The target is an odorant receptor from Galerucinae, or possibly one domain of it: MMETLEHLVLRFEHVGDTFVEAFSESNKTIRRQKFFNAVRYHQAVIGMGTLLNECFSPCMMVHISLTGPFLGVCGYTFLTRIPLDSSALLVGWIVSTYIVCLGGQRLMEASMSVGTIMERINWYDVETNLQKDLILVMSRSRKPMYLRAGPFGPITYATIVMILKTSYSYVTLLKQTM

The starting design is a 64-residue minibinder: SFFKKIAIKLLERNIKSIDEKIERVKKESENTSDEDEKEFYSLLISALKEMKSFHKQMKDFLKA

Computed backbone of the complex, before any changes:
């Protein structure tokens, strides 16, 4: 999972580099060609991200829905009995959830970096038809790409906080019923 | 116990869904000649298998 997210993060960052390279070119014909290649690359990377979400969004919905209660139950069992297999599962689940949330946050930041680079390019100095295409790229880049968990929305650092709060609530509830 | 039964059914459904998505991605990987896309598809399949393994572990824990 993290490797797939990191690959996509690197692709978004590389898209930004290709735009910078395109607008460093002084020849109008070569600059236009490099810009079109960068736009096609950007759209291909967006397509990869869309496919990632299509594959994982329903899975992540179930995963996130169950993680809070599971961590709560496992945490309660750990506090009352200290079973070794419950401890290993709890640690593995926490680490896995953190890595996914970190990857989702990095994906969002990398997708936005293309827009930041595009805002710094002096688009007033380029030909009119290229300005139209540049504005479209800037508009697309303003919407960050998130790793999503179905209807729960984006997976970010806020998601891990929500999961931990949910887990704590379940531990507290279980202790009160003792 | 009722929560465990619901959670197990959700995990089983999700495992089946992951298998379906793995097959879909394999077919798309066969249909592309772009090496960068093939690399991404390979990483995606690996990530789906990892997620499936994790769901199986949780299911086995709940059944014990």
């Amino acid at each position: 999972m993290m490797e797939t997210l990191e690959h996509l993060v690197l692709r978004f960052e590389h898209v930004g580099d290709t735009f910078v390279e395109a607008f460093s070119e002084s020849n109008k014909t070569i600059r236009r060609q490099k810009f079109f290649n960068a736009v096609r690359y950007h759209q291909a990377v967006i397509g990869m991200g869309t496919l990632l979400n299509e594959c994982f969004s329903p899975c992540m919905m179930v995963h996130i829905s169950l993680t809070g209660p599971f961590l709560g139950v496992c945490g309660y069992t750990f506090l009352t009995r200290i079973p070794l297999d419950s401890s290993a599962l709890l640690v593995g689940w926490i680490v896995s959830t953190y890595i996914v949330c970190l990857g989702g946050q990095r994906l969002m930041e990398a997708s936005m970096s293309v827009g930041t680079i595009m805002e710094r390019i002096n688009w007033y100095d380029v030909e009119t038809n290229l300005q139209k295409d540049l504005i479209l790229v800037m508009s697309r880049s303003r919407k960050p790409m998130y790793l999503r968990a179905g209807p729960f929305g984006p997976i970010t650092y806020a998601t891990i906080v929500m999961i931990l709060k949910t887990s704590y609530s379940y531990v507290t509830l279980l202790k009160q019923t003792m | 116990s009722f929560f465990k039964k619901i959670a197990i059914k959700l995990l089983e459904r999700n495992i089946k869904s992951i298998d379906e998505k793995i097959e879909r991605v394999k077919k798309e990987s066969e249909n592309t000649s772009d090496e960068d896309e093939k690399e991404f598809y390979s990483l995606l399949i690996s990530a789906l298998k990892e997620m499936k393994s994790f769901h199986k572990q949780m299911k086995d824990f709940l059944k014990a």

The site is mostly helical and largely hydrophobic. The binder's first helix runs past the target's Cys55, Cys59, Val62, Leu66 and Phe70. Its second helix stretches from the target's Thr4, His7 and Arg11, across Leu51 and Phe56, to Leu89, Trp93 and Ser96. None of these binders has been made or tested, so every structure and binding effect is a prediction. Each candidate is built on the working design, the best so far, and compared with it.

The first candidate has methionine in place of the binder's Leu11, and it ranks about the same. Leucine rests against the target's Leu66, whereas methionine only grazes it. Elsewhere, the binder's Met51 gains contact with the target's Cys59 and some other packing is lost. A snug fit at position 11 seems to matter little, and leucine stays.

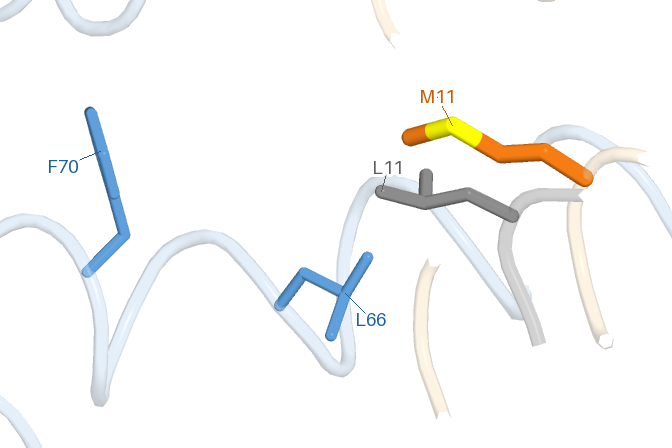
Methionine in place of the binder's Leu11 near the target's Leu66 and Phe70, with the old side chain in gray, the new one in orange and target residues in blue. Only one of the repeated predictions is pictured each time, with dashes for its possible hydrogen bonds; the text follows the consensus of the predictions, so the two can differ.

Phenylalanine in place of the binder's Tyr41 is predicted to be harmless. Both rings lie against the target's Leu51, and they differ only by tyrosine's hydroxyl, which appears to add little here. With nothing gained, the working design keeps tyrosine.

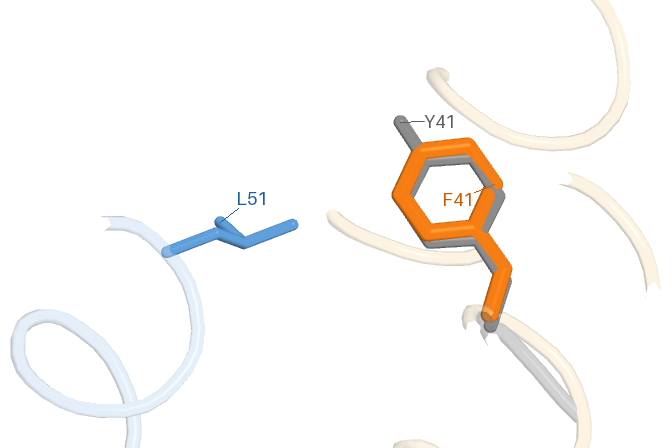
Phenylalanine in place of the binder's Tyr41, with the target's Leu51.

With asparagine in place of the binder's Phe40, computed binding goes down. The phenyl ring sits against the target's Thr4, His7 and Met48, but with asparagine the binder can no longer be placed with confidence. A small polar amide probably cannot supply the broad nonpolar face that this patch takes. Phe40 is retained.

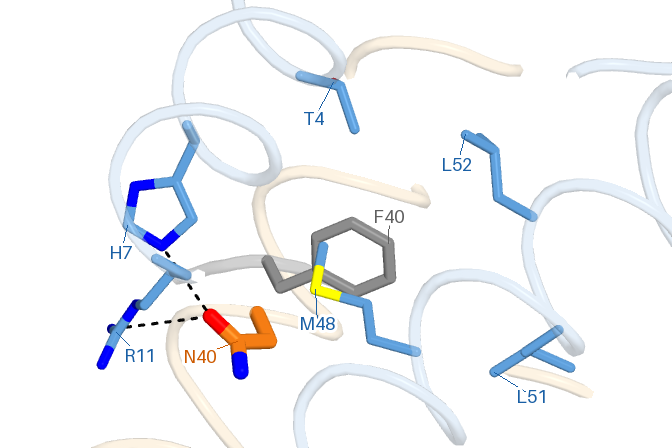
Asparagine in place of the binder's Phe40, among the target's Thr4, His7, Arg11, Met48, Leu51 and Leu52.

Alanine in place of the binder's Glu39 leaves the ranking essentially unchanged. Glutamate touches the target's His7 and forms a salt bridge with its Arg11, while alanine makes no lasting contact. Salt bridges at the edge of an interface often contribute little because water competes for both charges, and that may be the case here. The substitution is not adopted.

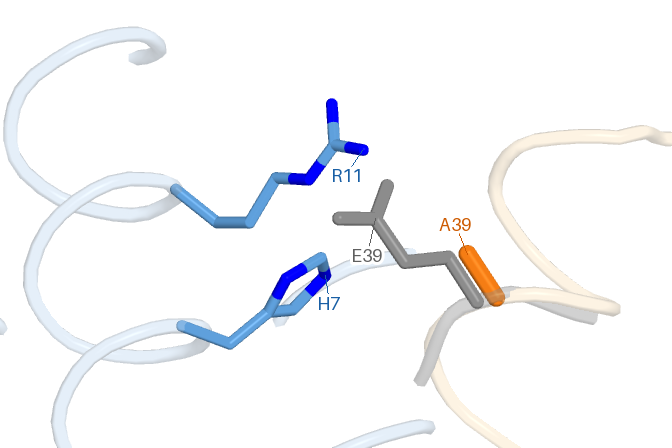
Alanine in place of the binder's Glu39, beside the target's His7 and Arg11.

The next candidate carries leucine in place of the binder's Ile18, and it ranks better. Both isomers lean on the target's Cys59, so the contacts do not explain the gain. Leucine branches farther from the backbone and generally suits a helix better, which might contribute. Leu18 enters the working design.

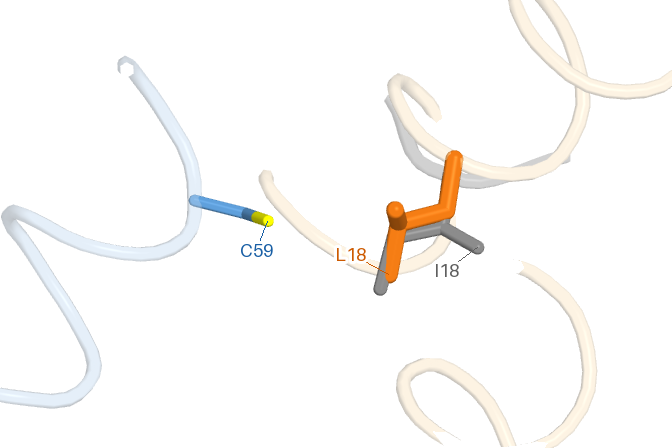
Leucine in place of the binder's Ile18, with the target's Cys59.

Leucine in place of the binder's Phe40 is expected to hurt badly. In the working design the ring lies against the target's Thr4 and Met48, and with leucine the binder's position becomes uncertain. Since both asparagine and leucine fall short, hydrophobicity alone seems insufficient, and the size or flat shape of the ring probably matters. Phenylalanine remains.

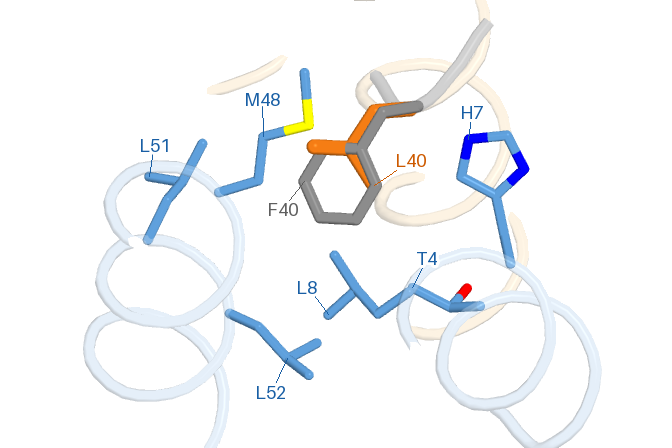
Leucine in place of the binder's Phe40, among the target's Thr4, His7, Leu8, Met48, Leu51 and Leu52.

Glycine in place of the binder's Tyr41 makes no real difference to computed binding. The contact between this position and the target's Leu51 disappears, while the binder's Lys21 picks up a hydrogen bond to the backbone of the target's Glu54. The ring at 41 thus looks dispensable, unlike its neighbor at 40. The working design is unchanged.

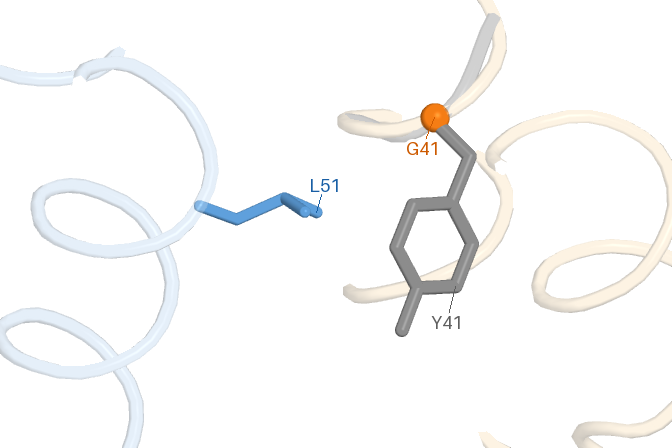
Glycine in place of the binder's Tyr41, near the target's Leu51.

A candidate with alanine in place of the binder's Leu11 ranks level with the working design. Alanine is too short to keep leucine's contact with the target's Leu66. As with methionine, giving up that contact carries no evident cost, suggesting that this position supplies little of the predicted binding. Leu11 stays.

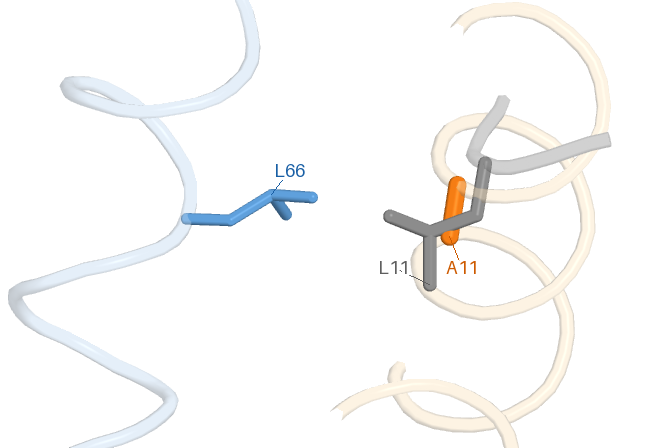
Alanine in place of the binder's Leu11, near the target's Leu66.

With glutamate in place of the binder's Phe54, computed binding goes up sharply. Phenylalanine lies against the target's His63 and Trp93. Glutamate keeps the Trp93 contact and adds a hydrogen bond to the target's Ser96. This partly polar spot plausibly suits a side chain with a nonpolar stem and a polar tip.

The packing also shifts elsewhere, which may contribute. The binder's Phe3, Leu10 and Leu11 gain contact with the target's Phe70, Val62 and Trp93, respectively, while the binder's Leu43 and Phe61 lose some of their packing. Glutamate at 54 is carried forward.

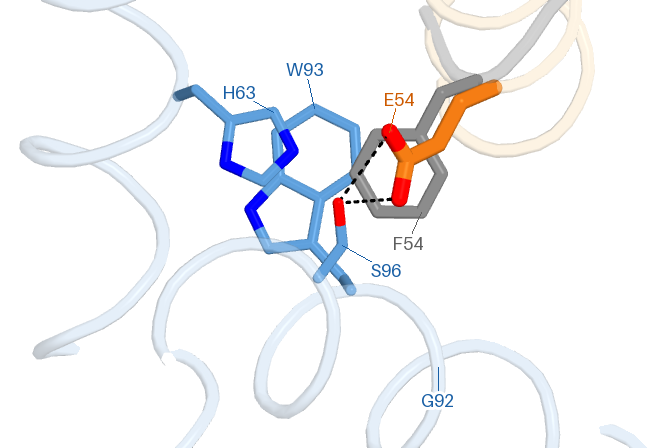
Glutamate in place of the binder's Phe54, among the target's His63, Gly92, Trp93 and Ser96.

The next candidate combines serine in place of the binder's Glu28, glutamine in place of Leu44 and lysine in place of Met58. It ranks far worse. Glu28 only brushes the target's Leu51, but Leu44 nestles among the target's Leu51, Leu52, Cys55 and Phe56, and Met58 among its Phe70, Leu89, Leu90 and Trp93. After the changes, no reliable binding arrangement is predicted. Putting an amide and a charge into hydrophobic patches is a likely cause, although the loss cannot be assigned to any one substitution. None is kept.

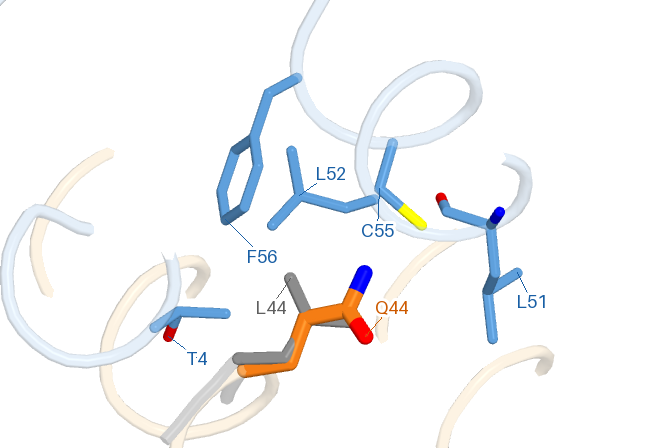
Glutamine in place of the binder's Leu44, among the target's Thr4, Leu51, Leu52, Cys55 and Phe56.

Histidine in place of the binder's Ser17 is expected neither to help nor to hurt. Serine has no persistent partner, whereas histidine reaches the target's Pro58 and Cys59 and hydrogen bonds to the backbone of its Cys55. Meanwhile, the binder's Leu44 loses touch with the target's Leu52, and the binder's Glu54 loses its bond to the target's Ser96. Gains and losses may cancel, and serine stays.

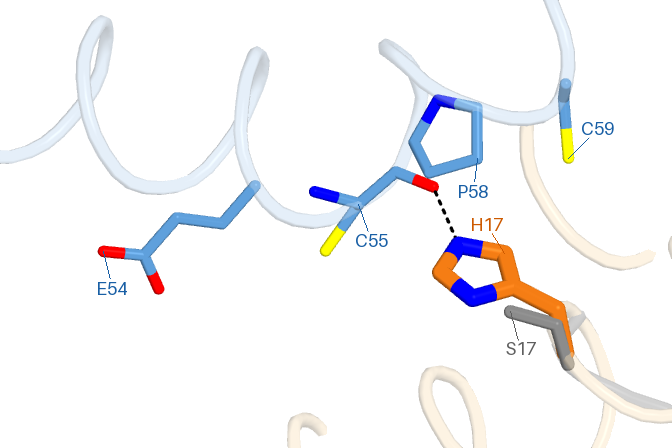
Histidine in place of the binder's Ser17, near the target's Glu54, Cys55, Pro58 and Cys59.

Aspartate in place of the binder's Glu54 is predicted to be very harmful. It has the same charge but is one methylene shorter, so it scarcely meets the target's Trp93 and makes no hydrogen bond to Ser96. The binder's Leu44 and Met51 also lose contact with the target's Leu52 and His63, respectively. Reach appears to be important at this position, and glutamate is retained.

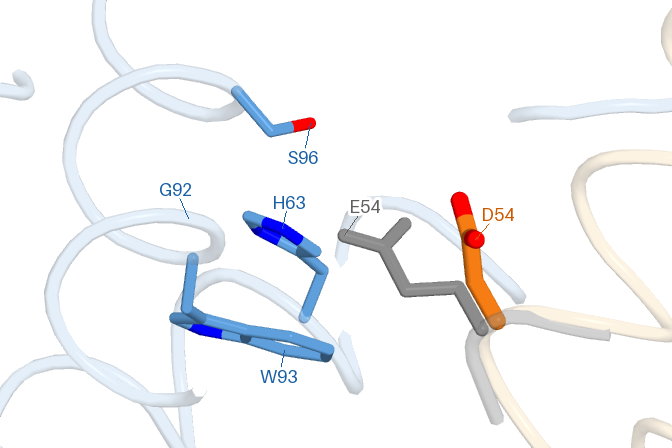
Aspartate in place of the binder's Glu54, with the target's His63, Gly92, Trp93 and Ser96.

With glutamine in place of the binder's Glu54, computed binding holds steady. Glutamine matches glutamate in length, keeps the contact with the target's Trp93 and the hydrogen bond to Ser96, and also bonds to the target's His63. Taken with phenylalanine and aspartate, this suggests that the position needs a polar tip on a long enough stem, with the charge optional. The working design keeps glutamate.

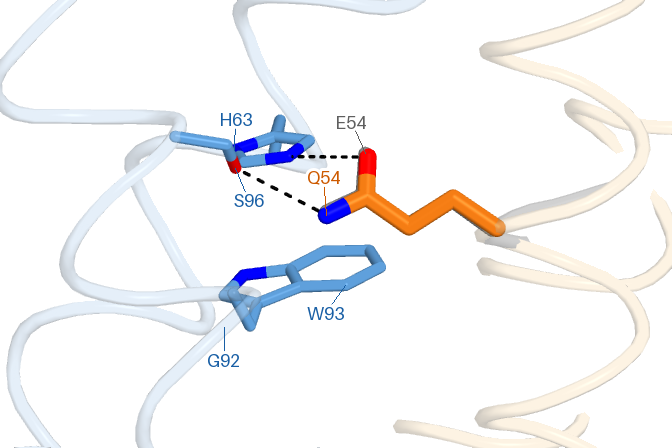
Glutamine in place of the binder's Glu54, with the target's His63, Gly92, Trp93 and Ser96.

Alanine in place of the binder's Glu39, now tried alongside Leu18 and Glu54, again ranks about the same. The contact with the target's His7 and the salt bridge to its Arg11 are lost as before. The same result in two backgrounds strengthens the inference that they add little. Glu39 remains.

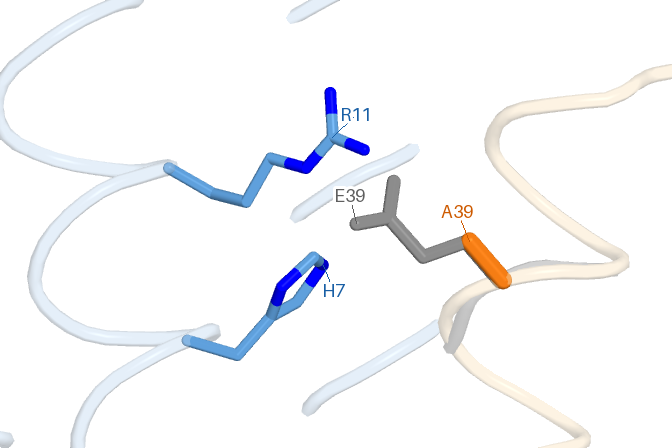
Alanine in place of the binder's Glu39, next to the target's His7 and Arg11.

Another candidate has histidine in place of the binder's Arg24, tryptophan in place of Glu50 and phenylalanine in place of Leu62. Computed binding drops steeply. Histidine loses arginine's salt bridge to the target's Glu54. Tryptophan trades a hydrogen bond to the backbone of the target's Met1 for nonpolar contact with Met1 and Val100, and phenylalanine settles against the target's Phe70, which leucine only skims.

Elsewhere, the second helix gains some packing, while the binder's Phe3, Leu10 and Leu11 lose their respective contacts with the target's Phe70, Val62 and Trp93. Lost polar bonds or a binder shifted by bulky rings could be responsible, but the effects cannot be separated. All three substitutions are dropped.

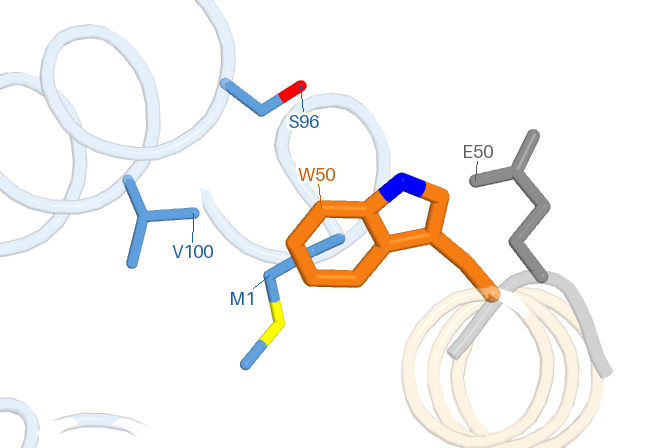
Tryptophan in place of the binder's Glu50, near the target's Met1, Ser96 and Val100.

Serine in place of the binder's Asn14, glycine in place of Ala47 and methionine in place of Leu48 are together predicted to be helpful. Serine stays against the target's Cys59 and Val62 but lacks asparagine's hydrogen bond to the Cys59 backbone. Alanine rests on the target's Phe56, whereas glycine only brushes Met1, Thr4 and Phe56. Methionine, like leucine, contacts the target's Cys55 and Phe56.

The new contacts are nearby: the binder's Phe40 meets the target's His7, and the binder's Leu43 and Leu44 meet the target's Thr4. Smaller side chains may let the helix sit closer, though no single substitution can be credited. All three join the working design.

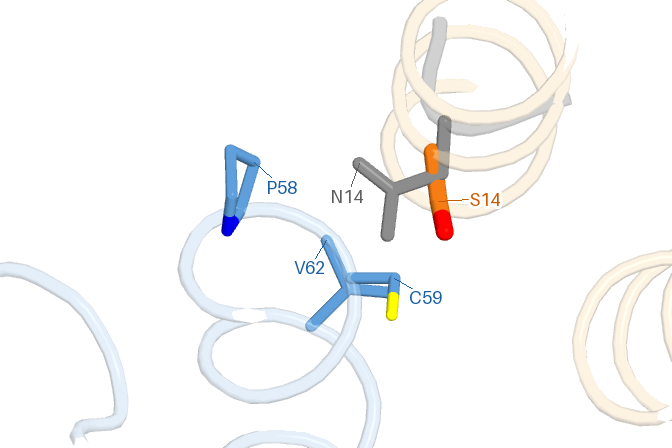
Serine in place of the binder's Asn14, beside the target's Pro58, Cys59 and Val62.

With isoleucine in place of the binder's Ala7, glutamine in place of Lys21 and arginine in place of Gln57, the ranking hardly moves. Isoleucine touches the target's Leu66, as alanine does. Glutamine keeps lysine's contact with the target's Cys55 but loses its hydrogen bond to the backbone of the target's Glu54. Position 57 only grazes the target's Leu89 either way. The binder's Phe3 also comes away from the target's Leu66, Pro69 and Phe70, so either that packing matters little or something offsets its loss. These substitutions are not adopted.

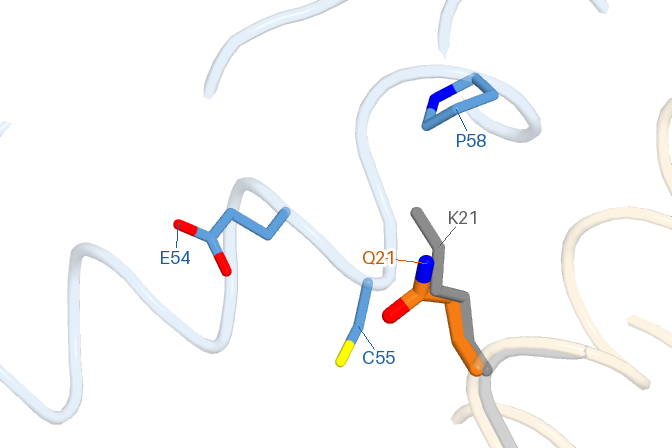
Glutamine in place of the binder's Lys21, near the target's Glu54, Cys55 and Pro58.

The best design overall therefore differs from the start at Ser14, Leu18, Gly47, Met48 and Glu54. It ranks far better than the starting design, and its interface is predicted with confidence.

Its sequence is: SFFKKIAIKLLERSIKSLDEKIERVKKESENTSDEDEKEFYSLLISGMKEMKSEHKQMKDFLKA

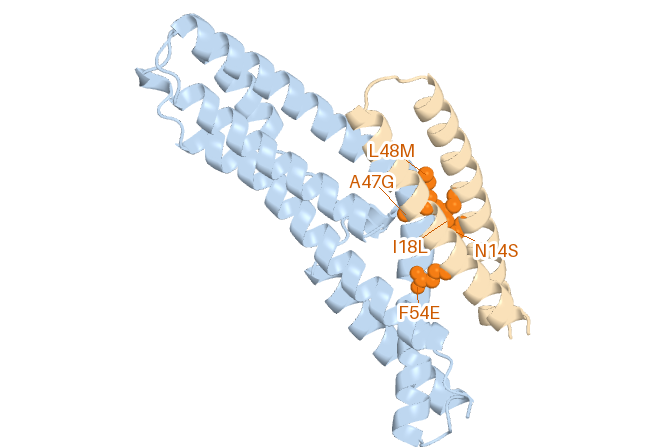
The whole final complex, with the target in pale blue, the binder in pale orange and the side chains that differ from the start as orange spheres.

For this target, the predictions point most clearly to binder positions 40 and 54. At 40 they favor phenylalanine against the target's Thr4, His7 and Met48, and disfavor both asparagine and leucine. At 54 they favor glutamate or glutamine, long enough to lie against the target's Trp93 and hydrogen bond to Ser96. Phenylalanine and the shorter aspartate do much worse there.

The predictions also favor leucine over isoleucine at binder position 18, beside the target's Cys59, and the combination of Ser14, Gly47 and Met48. The binder's Leu44 and Met58 occupy hydrophobic patches and are probably best kept nonpolar, while its Arg24 and Glu50 make polar bonds that may be worth preserving. The evidence for these four comes only from grouped substitutions, so the changes to avoid are those combinations: polar residues at 44 and 58 with serine at 28, and histidine at 24 with bulky rings at 50 and 62. Binder positions 11, 17, 39 and 41 tolerate the replacements tried, and adding or removing a contact there has little effect on predicted binding.